# Side-chain substitutions in a nanobody directed at a cupin domain-containing protein

Target, a cupin domain-containing protein or one domain of it: MQRGIIPINQFFELEYRYHDKDMNYKYFNRRFEIYLIGKKGAQKVYILHMDNCDIRPGKWAPHIHRASNVAKKLYFGVTTLNWNEIKENFLAAIIAEIGDTYKADAKKAVVNLLSPKL

Starting binder, a 120-residue nanobody: EVQLVESGGGLVQAGGSLRLSCAASGFTFSRNTMYWYRQAPGKEREWVAAISANGYAVYADSVKGRFTISRDNSKNTVYLQMNSLKPEDTAVYYCNVNLRRGDYSYTNYWGQGTQVTVSS

Predicted complex (target, then binder):
């Protein structure tokens, strides 16, 4: 598993977790999880994450979990996303959570996410 | 054991420059985001800058355009270049790494700090 952090600003950061390649996973080369983390000083608080870890038919697409209800999955509504489209949908979910004030910072961080297919 | 050792602090006139260094050991430096914090007397420790493993840097608004964070993974060292220093930059500067110890559990490691004093 590959793990890392991409900082957004003093209040937020992204944490990514890219699983080892799974040659039986037909939709993406790798499973991934990407977390939006809030910071209060040096303390970290989970806010939401995106993942593609559900392998069931019709459930494979990247989807969002929020800290308020981690069992609920919010799907992007498309089945043939490329990495840039996945990032754009994730960015929209981040902005909906943190507001427009930090939109530019969030966008820079999302642009700097490494592709899980590398 | 995780160790962070800051150096490069000192006394400087307003408008001057300093370069801080932090030598790191006891963890995989090249895979971890590194942070600079500072603490002025009687105030809480505040975030200054962060740099990701691959060199993506972000800054507090109060230091943008004046401070530059950088890293040298071959030397396990993170740097803070501080330009156009102001008296309000006077603080103890701390190097920090936050290591994951469980699914949602994180531990902060701090250096001893280096004093920066900016005279008017």
């Amino acid at each position: 598993m590959q793990r890392g952090i991409i900082p957004i600003n003093q209040f937020f950061e992204l944490e990514y977790r890219y699983h080892d390649k799974d040659m039986n996973y037909k939709y993406f080369n790798r499973r991934f999880e990407i977390y939006l983390i809030g910071k209060k000083g040096a303390q970290k608080v989970y806010i939401l994450h995106m993942d593609n870890c559900d392998i069931r038919p019709g459930k494979w697409a990247p989807h969002i979990h929020r800290a308020s209800n981690v069992a609920k999955k919010l799907y992007f509504g498309v089945t043939t996303l490329n990495w840039n489209e996945i990032k754009e949908n994730f960015l929209a979910a981040i902005i909906a959570e943190i507001g427009d004030t930090y939109k530019a910072d969030a966008k820079k961080a999302v642009v700097n996410l490494l592709s899980p297919k590398l | 054991e995780v160790q962070l050792v800051e150096s490069g602090g000192g006394l400087v006139q307003a408008g001057g420059s300093l370069r801080l260094s932090c030598a790191a050991s006891g963890f995989t430096f090249s895979r971890n985001t590194m942070y600079w914090y500072r603490q002025a007397p009687g105030k809480e420790r505040e975030w200054v800058a962060a740099i990701s493993a691959n060199g993506y840097a972000v800054y507090a608004d109060s230091v943008k355009g004046r401070f530059t964070i950088s890293r040298d993974n071959s030397k396990n060292t993170v740097y803070l270049q501080m330009n156009s220093l102001k008296p309000e930059d006077t603080a103890v500067y701390y190097c920090n790494v936050n290591l994951r110890r469980g699914d949602y559990s994180y531990t902060n490691y701090w250096g001893q700090g280096t004093q920066v004093t900016v005279s008017s």

The site lay mainly on the target's N-terminal strands, where nonpolar Ile5, Ile6 and Pro7 sat among charged residues such as Arg3, Glu13 and Arg17. It extended to the segment from Lys39 to Lys44 and to a helix bearing Asp105, Lys108, Ala109 and Asn112.

All structures and binding changes described here were computed, and none was measured. Each mutant was made from the baseline, the best design up to that point, and compared with it. Substitutions always refer to the nanobody, which is numbered sequentially rather than by an antibody convention.

## Tyrosines and other contacts of CDR2 and CDR3

The first mutant was Tyr106Val, in CDR3. The tyrosine had donated a hydrogen bond to target Glu15 and rested against target Lys44. Predicted affinity decreased, and no reliable complex could be modelled. A branched, nonpolar valine may have been poorly suited to a spot beside two charged residues.

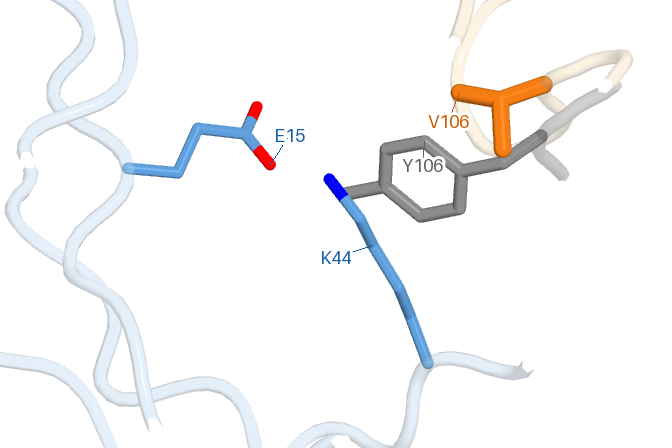
Tyr106Val is overlaid on the baseline pose near target Glu15 and Lys44, with the old side chain gray, the new one orange and target residues blue. In every panel, a dashed line is a polar contact in that particular model; the discussion ignores those that don't recur across predictions.

Tyr56Ser and Val58Leu were made together in CDR2. Tyr56 had spanned target Ile6 and Pro7 on the strand and Lys108, Ala109 and Asn112 on the helix, while Val58 had lain against target Pro7, Ile8 and Asn9. Computed binding went down sharply, leaving no dependable pose. Serine probably left a gap and leucine may have crowded the strand, but this mutant could not separate the two effects.

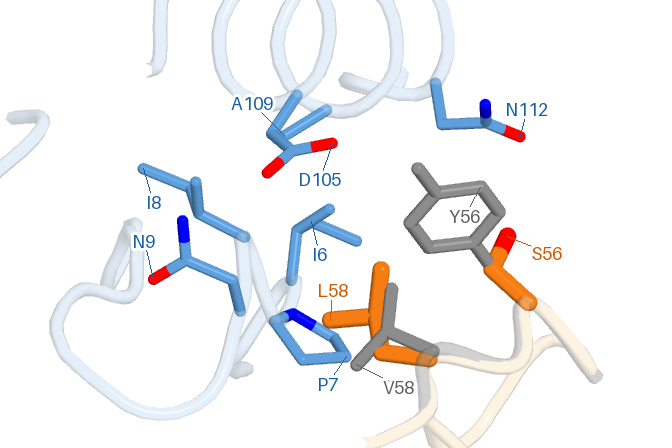
Tyr56Ser and Val58Leu are overlaid on the baseline pose beside target Ile6 to Asn9, Asp105, Ala109 and Asn112.

Tyr56Leu replaced the same bridging ring and was paired with Asp103Asn in CDR3, where the backbone had formed a hydrogen bond with target Arg17. The pair appeared to impair binding in the model, and the binder's placement became uncertain. Leucine may have covered the strand and helix less well than a flat ring, although neither substitution was isolated here.

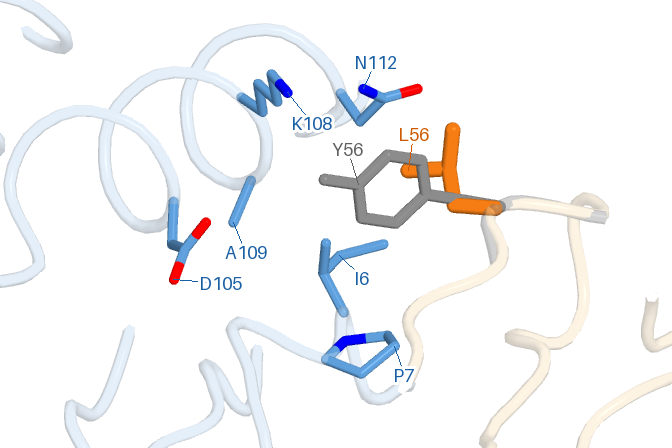
Tyr56Leu is overlaid on the baseline pose among target Ile6, Pro7, Asp105, Lys108, Ala109 and Asn112.

Tyr56Phe removed only the hydroxyl from the side chain lying between the target's strand and helix. Relative to the baseline, it was predicted to be detrimental, and it gave no trustworthy pose. This suggested that the hydroxyl mattered as well as the ring. Tyr56 had shown no hydrogen bond to the target, however, so its contacts did not explain why.

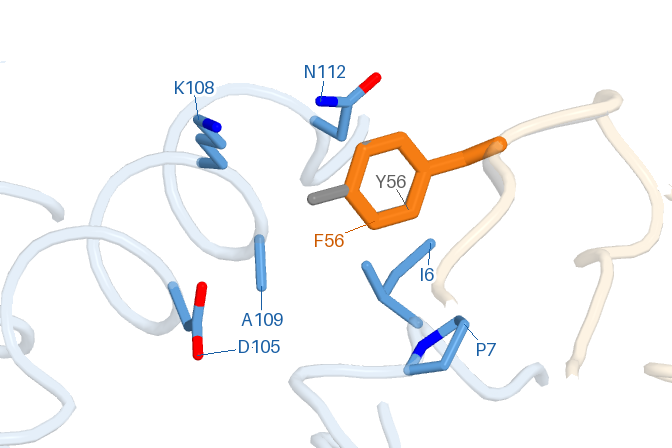
Tyr56Phe is overlaid on the baseline pose among target Ile6, Pro7, Asp105, Lys108, Ala109 and Asn112.

Tyr106Ser put a small polar residue in place of the tyrosine that contacted target Glu15 and Lys44. With this substitution, predicted affinity rose, and the mutant became the baseline. Ser106 only grazed target Arg3, so the tyrosine's contacts were evidently dispensable. Serine, unlike valine, is small and easily hydrated, and may have let CDR3 settle differently. Consistent with this, binder Asn98, previously against target Lys44, now formed hydrogen bonds with target Arg3.

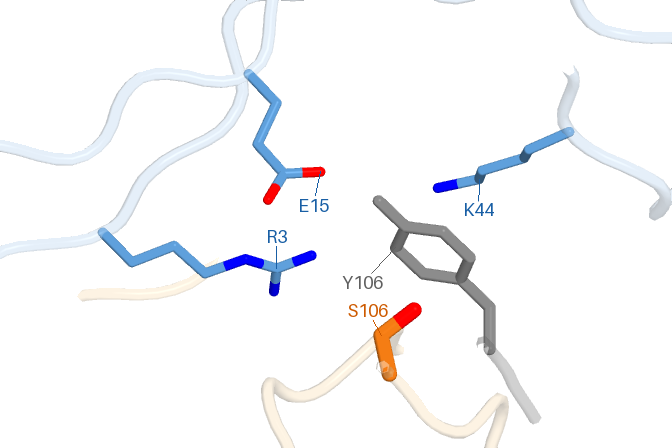
Tyr106Ser is shown with target Arg3, Glu15 and Lys44.

## Around target Pro7, Arg3 and Glu33

Ala50Arg in CDR2 was combined with Asn98Lys in CDR3. Ala50 had sat against target Pro7, and Asn98 had made both backbone and side-chain hydrogen bonds to target Arg3. The computed consequence for complex formation was a large loss, with no credible pose. Arginine may have been too long for the space by the proline, and lysine would have brought a positive charge near target Arg3 and Lys44. Either could have been responsible.

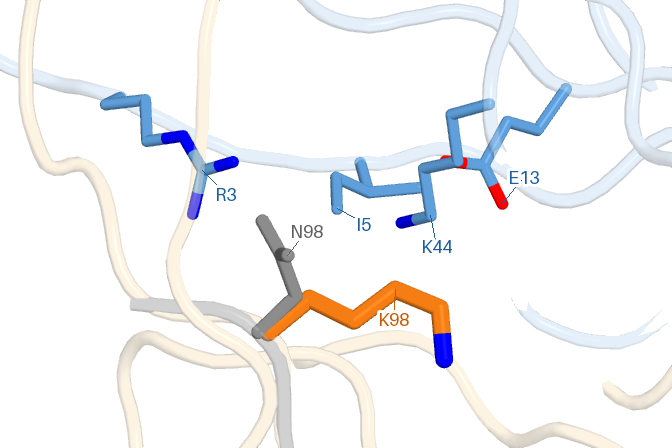
Asn98Lys is overlaid on the baseline pose near target Arg3, Ile5, Glu13 and Lys44.

The next mutant carried Ser52Lys in CDR2 and Tyr104Ser in CDR3. Ser52 had brushed target Ile5, Ile6 and Pro7, whereas Tyr104 had formed a hydrogen bond with target Glu33 and leaned on the target's Tyr35. Predicted affinity decreased greatly, and the complex could not be placed reliably. Plausible causes were a long, charged side chain beside a nonpolar strand, the loss of the ring's contacts, or both.

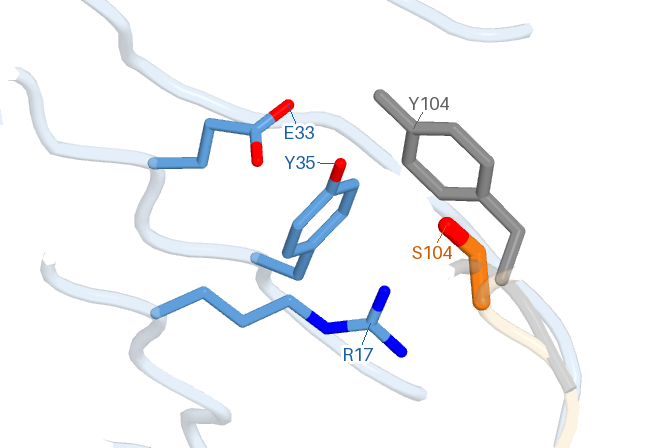
Tyr104Ser is overlaid on the baseline pose near target Arg17, Glu33 and Tyr35.

Leu99Tyr and Asn108Met altered two CDR3 residues that had made only glancing contact, with target Arg3 and Ala42 respectively. Modelled binding went down steeply, and no well-defined pose remained. Such light contacts did not account for the result, though one or both substitutions may have disturbed the shape of the loop.

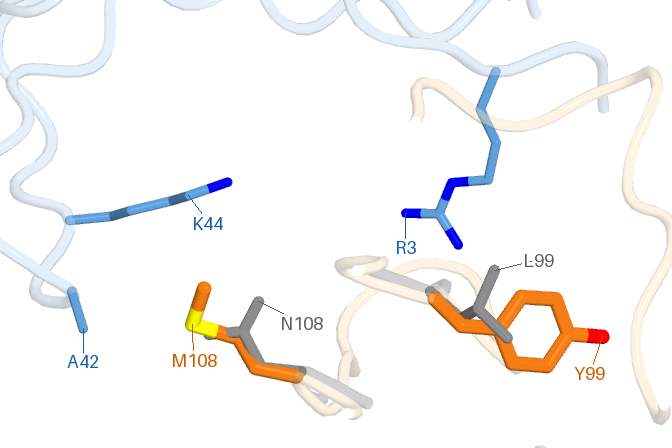
Leu99Tyr and Asn108Met are shown with target Arg3, Ala42 and Lys44.

Ala50Leu enlarged the methyl group that lay against target Pro7 without adding charge. It appeared to impair computed binding severely, and gave no dependable complex. Since a nonpolar residue also fared badly here, size was the likelier problem: alanine seemed to fill the available space already.

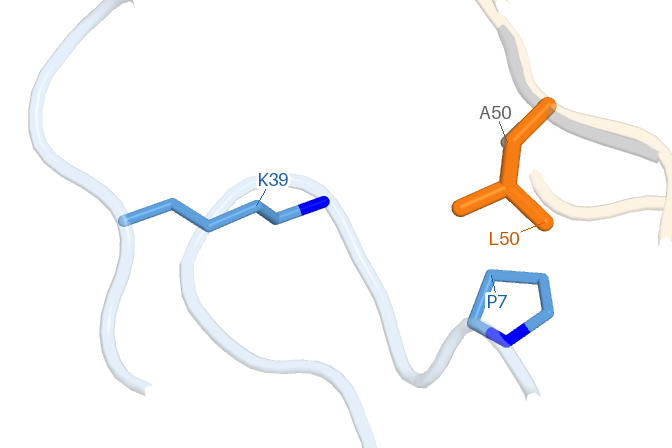
Ala50Leu is overlaid on the baseline pose near target Pro7 and Lys39.

Val58Leu was then made alone, at a position that in this baseline contacted only target Pro7. It was predicted to be strongly detrimental, and the binder's position was again unresolved. Leucine was thus unfavorable even with Tyr56 intact, probably because its longer side chain kept CDR2 from lying close to the strand.

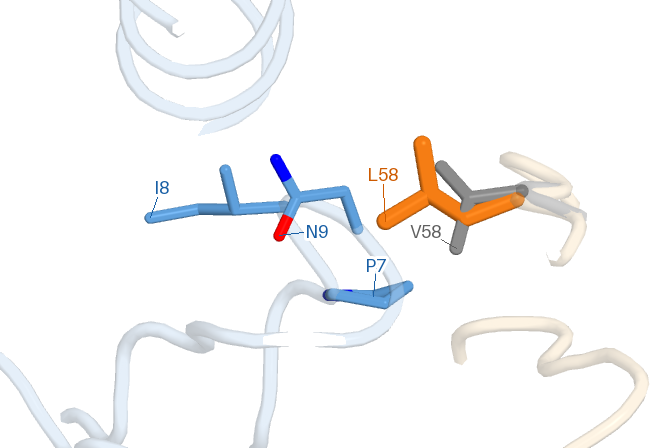
Val58Leu is overlaid on the baseline pose beside target Pro7, Ile8 and Asn9.

Asn54Asp in CDR2 accompanied Tyr104Lys in CDR3. Asn54 had just reached target Asn112 and Leu114, while Tyr104 had engaged target Glu33 and Tyr35. With these substitutions, predicted affinity fell a long way, and no reliable pose emerged. Lysine could in principle have paired with target Glu33, but it lacked a ring and may have been repelled by target Arg17. The new charge at binder position 54 could equally have contributed.

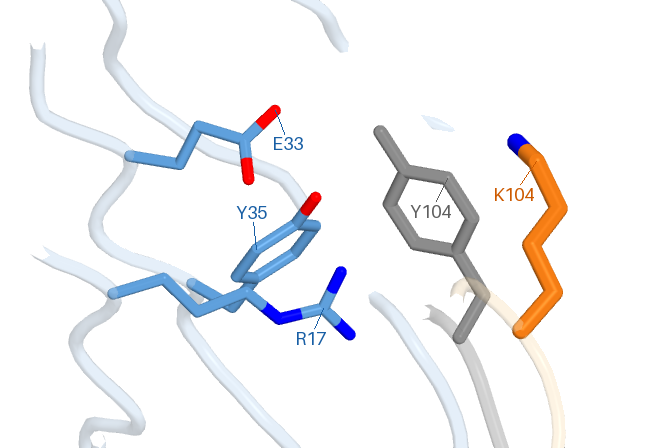
Tyr104Lys is shown with target Arg17, Glu33 and Tyr35.

Asn98Phe exchanged the amide that bonded to target Arg3 for an aromatic ring. The modelled consequence for binding was a large loss, with no convincing complex. Phenylalanine cannot make side-chain hydrogen bonds of this kind, and its bulk was probably hard to accommodate in such polar surroundings.

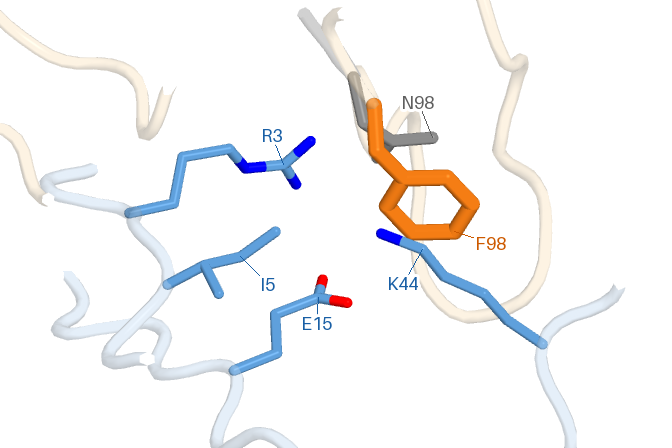
Asn98Phe is shown with target Arg3, Ile5, Glu15 and Lys44.

## CDR3 at the target's N-terminus and CDR2 along the strand

Arg100Met and Asp103Asn each removed a charge from CDR3. Arg100 had lain against target Met1 and Arg3, close to the like charge of target Arg17, to which the backbone of Asp103 was hydrogen-bonded. Predicted affinity increased, and both substitutions entered the baseline.

Met100 kept the packing on target Met1 and Arg3, and Asn103 kept the backbone bond. Elsewhere, binder Tyr35 gained a hydrogen bond to target Lys44, and binder Tyr37 came to rest on target Ala42. Methionine plausibly preserved a long packing surface while relieving repulsion, but the gain could be assigned only to the pair.

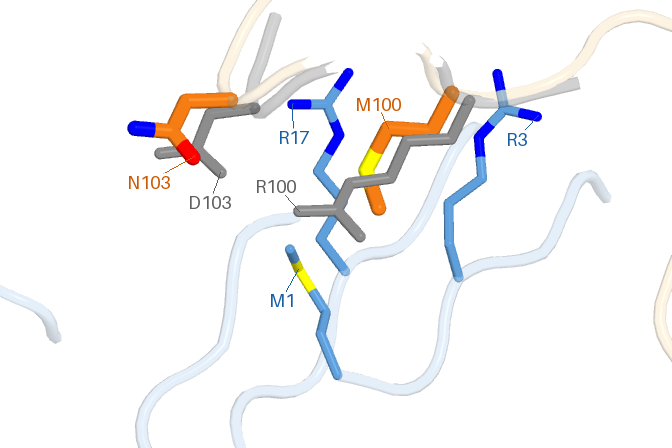
Arg100Met and Asp103Asn are shown with target Met1, Arg3 and Arg17.

Ala50Met placed a flexible, unbranched side chain where alanine had met target Pro7. Computed binding went down markedly, and no pose could be trusted. Arginine, leucine and methionine differ in charge and shape but are all larger than alanine, which pointed to a lack of room.

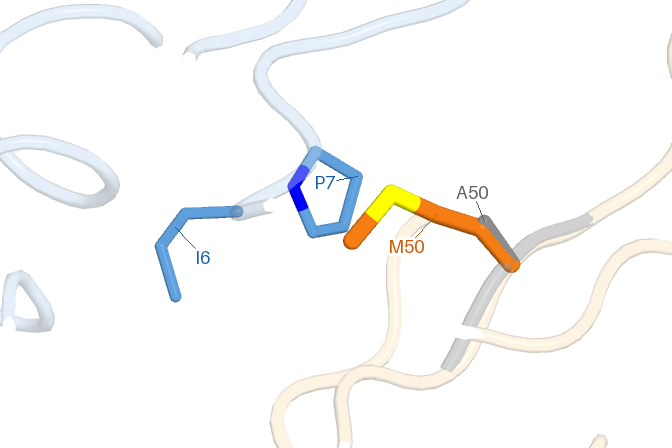
Ala50Met is overlaid on the baseline pose beside target Ile6 and Pro7.

Asn98Thr substituted a shorter polar residue for the asparagine that bonded to target Arg3. It appeared to impair binding greatly in the model. Thr98 formed a hydrogen bond with target Lys44 instead. Binder Met100 gained a backbone bond to target Arg3 and contact with Glu15 but left Met1, and binder Tyr37 lost target Ala42. Polarity alone therefore seemed insufficient, and the reach and geometry of the amide probably helped to position the loop.

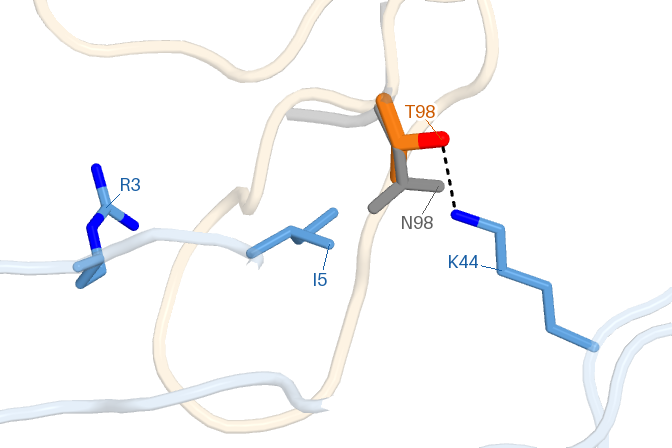
Asn98Thr is shown with target Arg3, Ile5 and Lys44.

Asn103Asp restored the original negative charge at the residue whose backbone bonded to target Arg17, leaving Met100 in place. Relative to the baseline, it was predicted to be detrimental. Asp103 retained the backbone bond and added contact with target Met1, so the contacts did not explain the decline. The reversion did show that the model preferred asparagine in the presence of Met100, despite the nearby positive charge on the target.

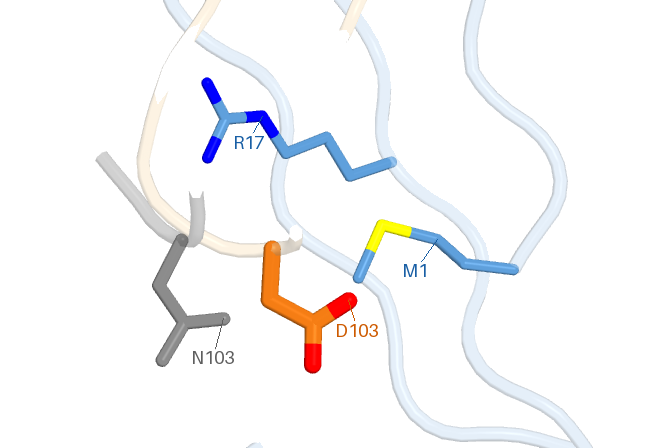
Asn103Asp is shown with target Met1 and Arg17.

Val58Ala trimmed the CDR2 side chain that rested on target Pro7. With this substitution, predicted affinity rose, and the mutant became the baseline. Ala58 still touched the proline, and binder Tyr56 regained contact with target Ala109. In the framework, binder Asp61 gained a hydrogen bond to target Gln10, and binder Lys64 a salt bridge to target Asp105. The smaller residue probably let this face draw closer, which would also fit the result with leucine.

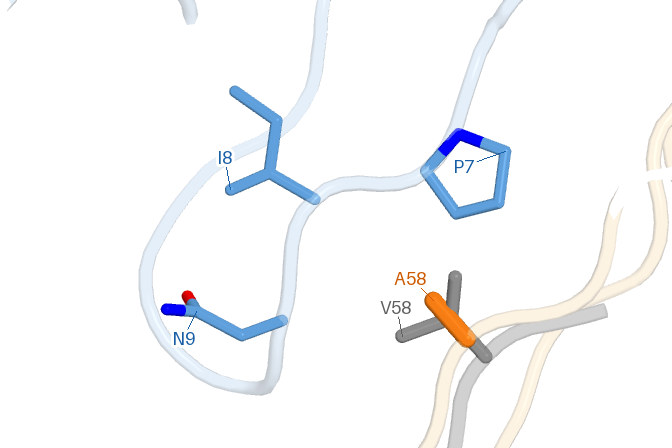
Val58Ala is shown with target Pro7, Ile8 and Asn9.

## The interface as a whole

The best design carried Val58Ala, Arg100Met, Asp103Asn and Tyr106Ser. It was predicted to bind far better than the starting nanobody, and its interface was modelled with confidence.

Final binder: EVQLVESGGGLVQAGGSLRLSCAASGFTFSRNTMYWYRQAPGKEREWVAAISANGYAAYADSVKGRFTISRDNSKNTVYLQMNSLKPEDTAVYYCNVNLMRGNYSSTNYWGQGTQVTVSS

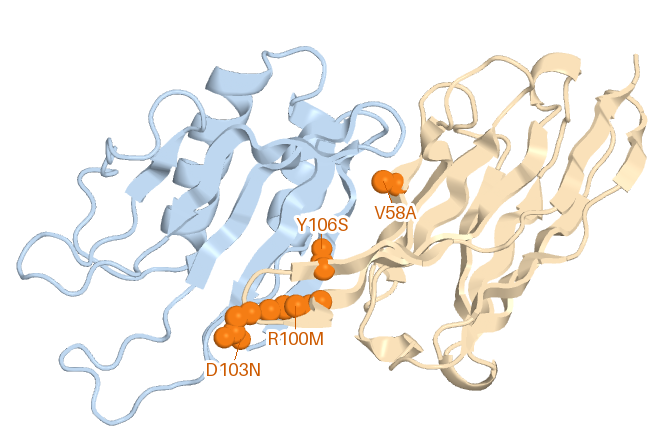
The final complex is shown with the target pale blue, the binder pale orange and the side chains that differ from the start as orange spheres.

The predictions favored a close fit around target Pro7, with small alanines at binder positions 50 and 58 and a tyrosine at 56 bridging strand and helix. Every enlargement at 50 or 58 was unfavorable, and even phenylalanine did not replace Tyr56.

In CDR3, they favored asparagine at 98 for hydrogen bonding to target Arg3, the uncharged combination of Met100 and Asn103, and a small polar serine at 106. Tyr104 seemed worth retaining, although it was only ever changed alongside another residue.

Several binder positions that were never varied completed the modelled interface. Thr33 bonded to the backbone of target Ile5, and Tyr35 to target Glu13 and Lys44. Tyr37 and Trp110 covered target Ala42, Trp47 lay on target Asn9, Gln10 and Lys39, and Asp61 and Lys64 engaged target Gln10 and Asp105.

Overall, the predictions favored preserving these contacts while avoiding bulk against target Pro7, substitutes for the amide at binder position 98 and, more tentatively, positive charge facing target Arg3 and Arg17.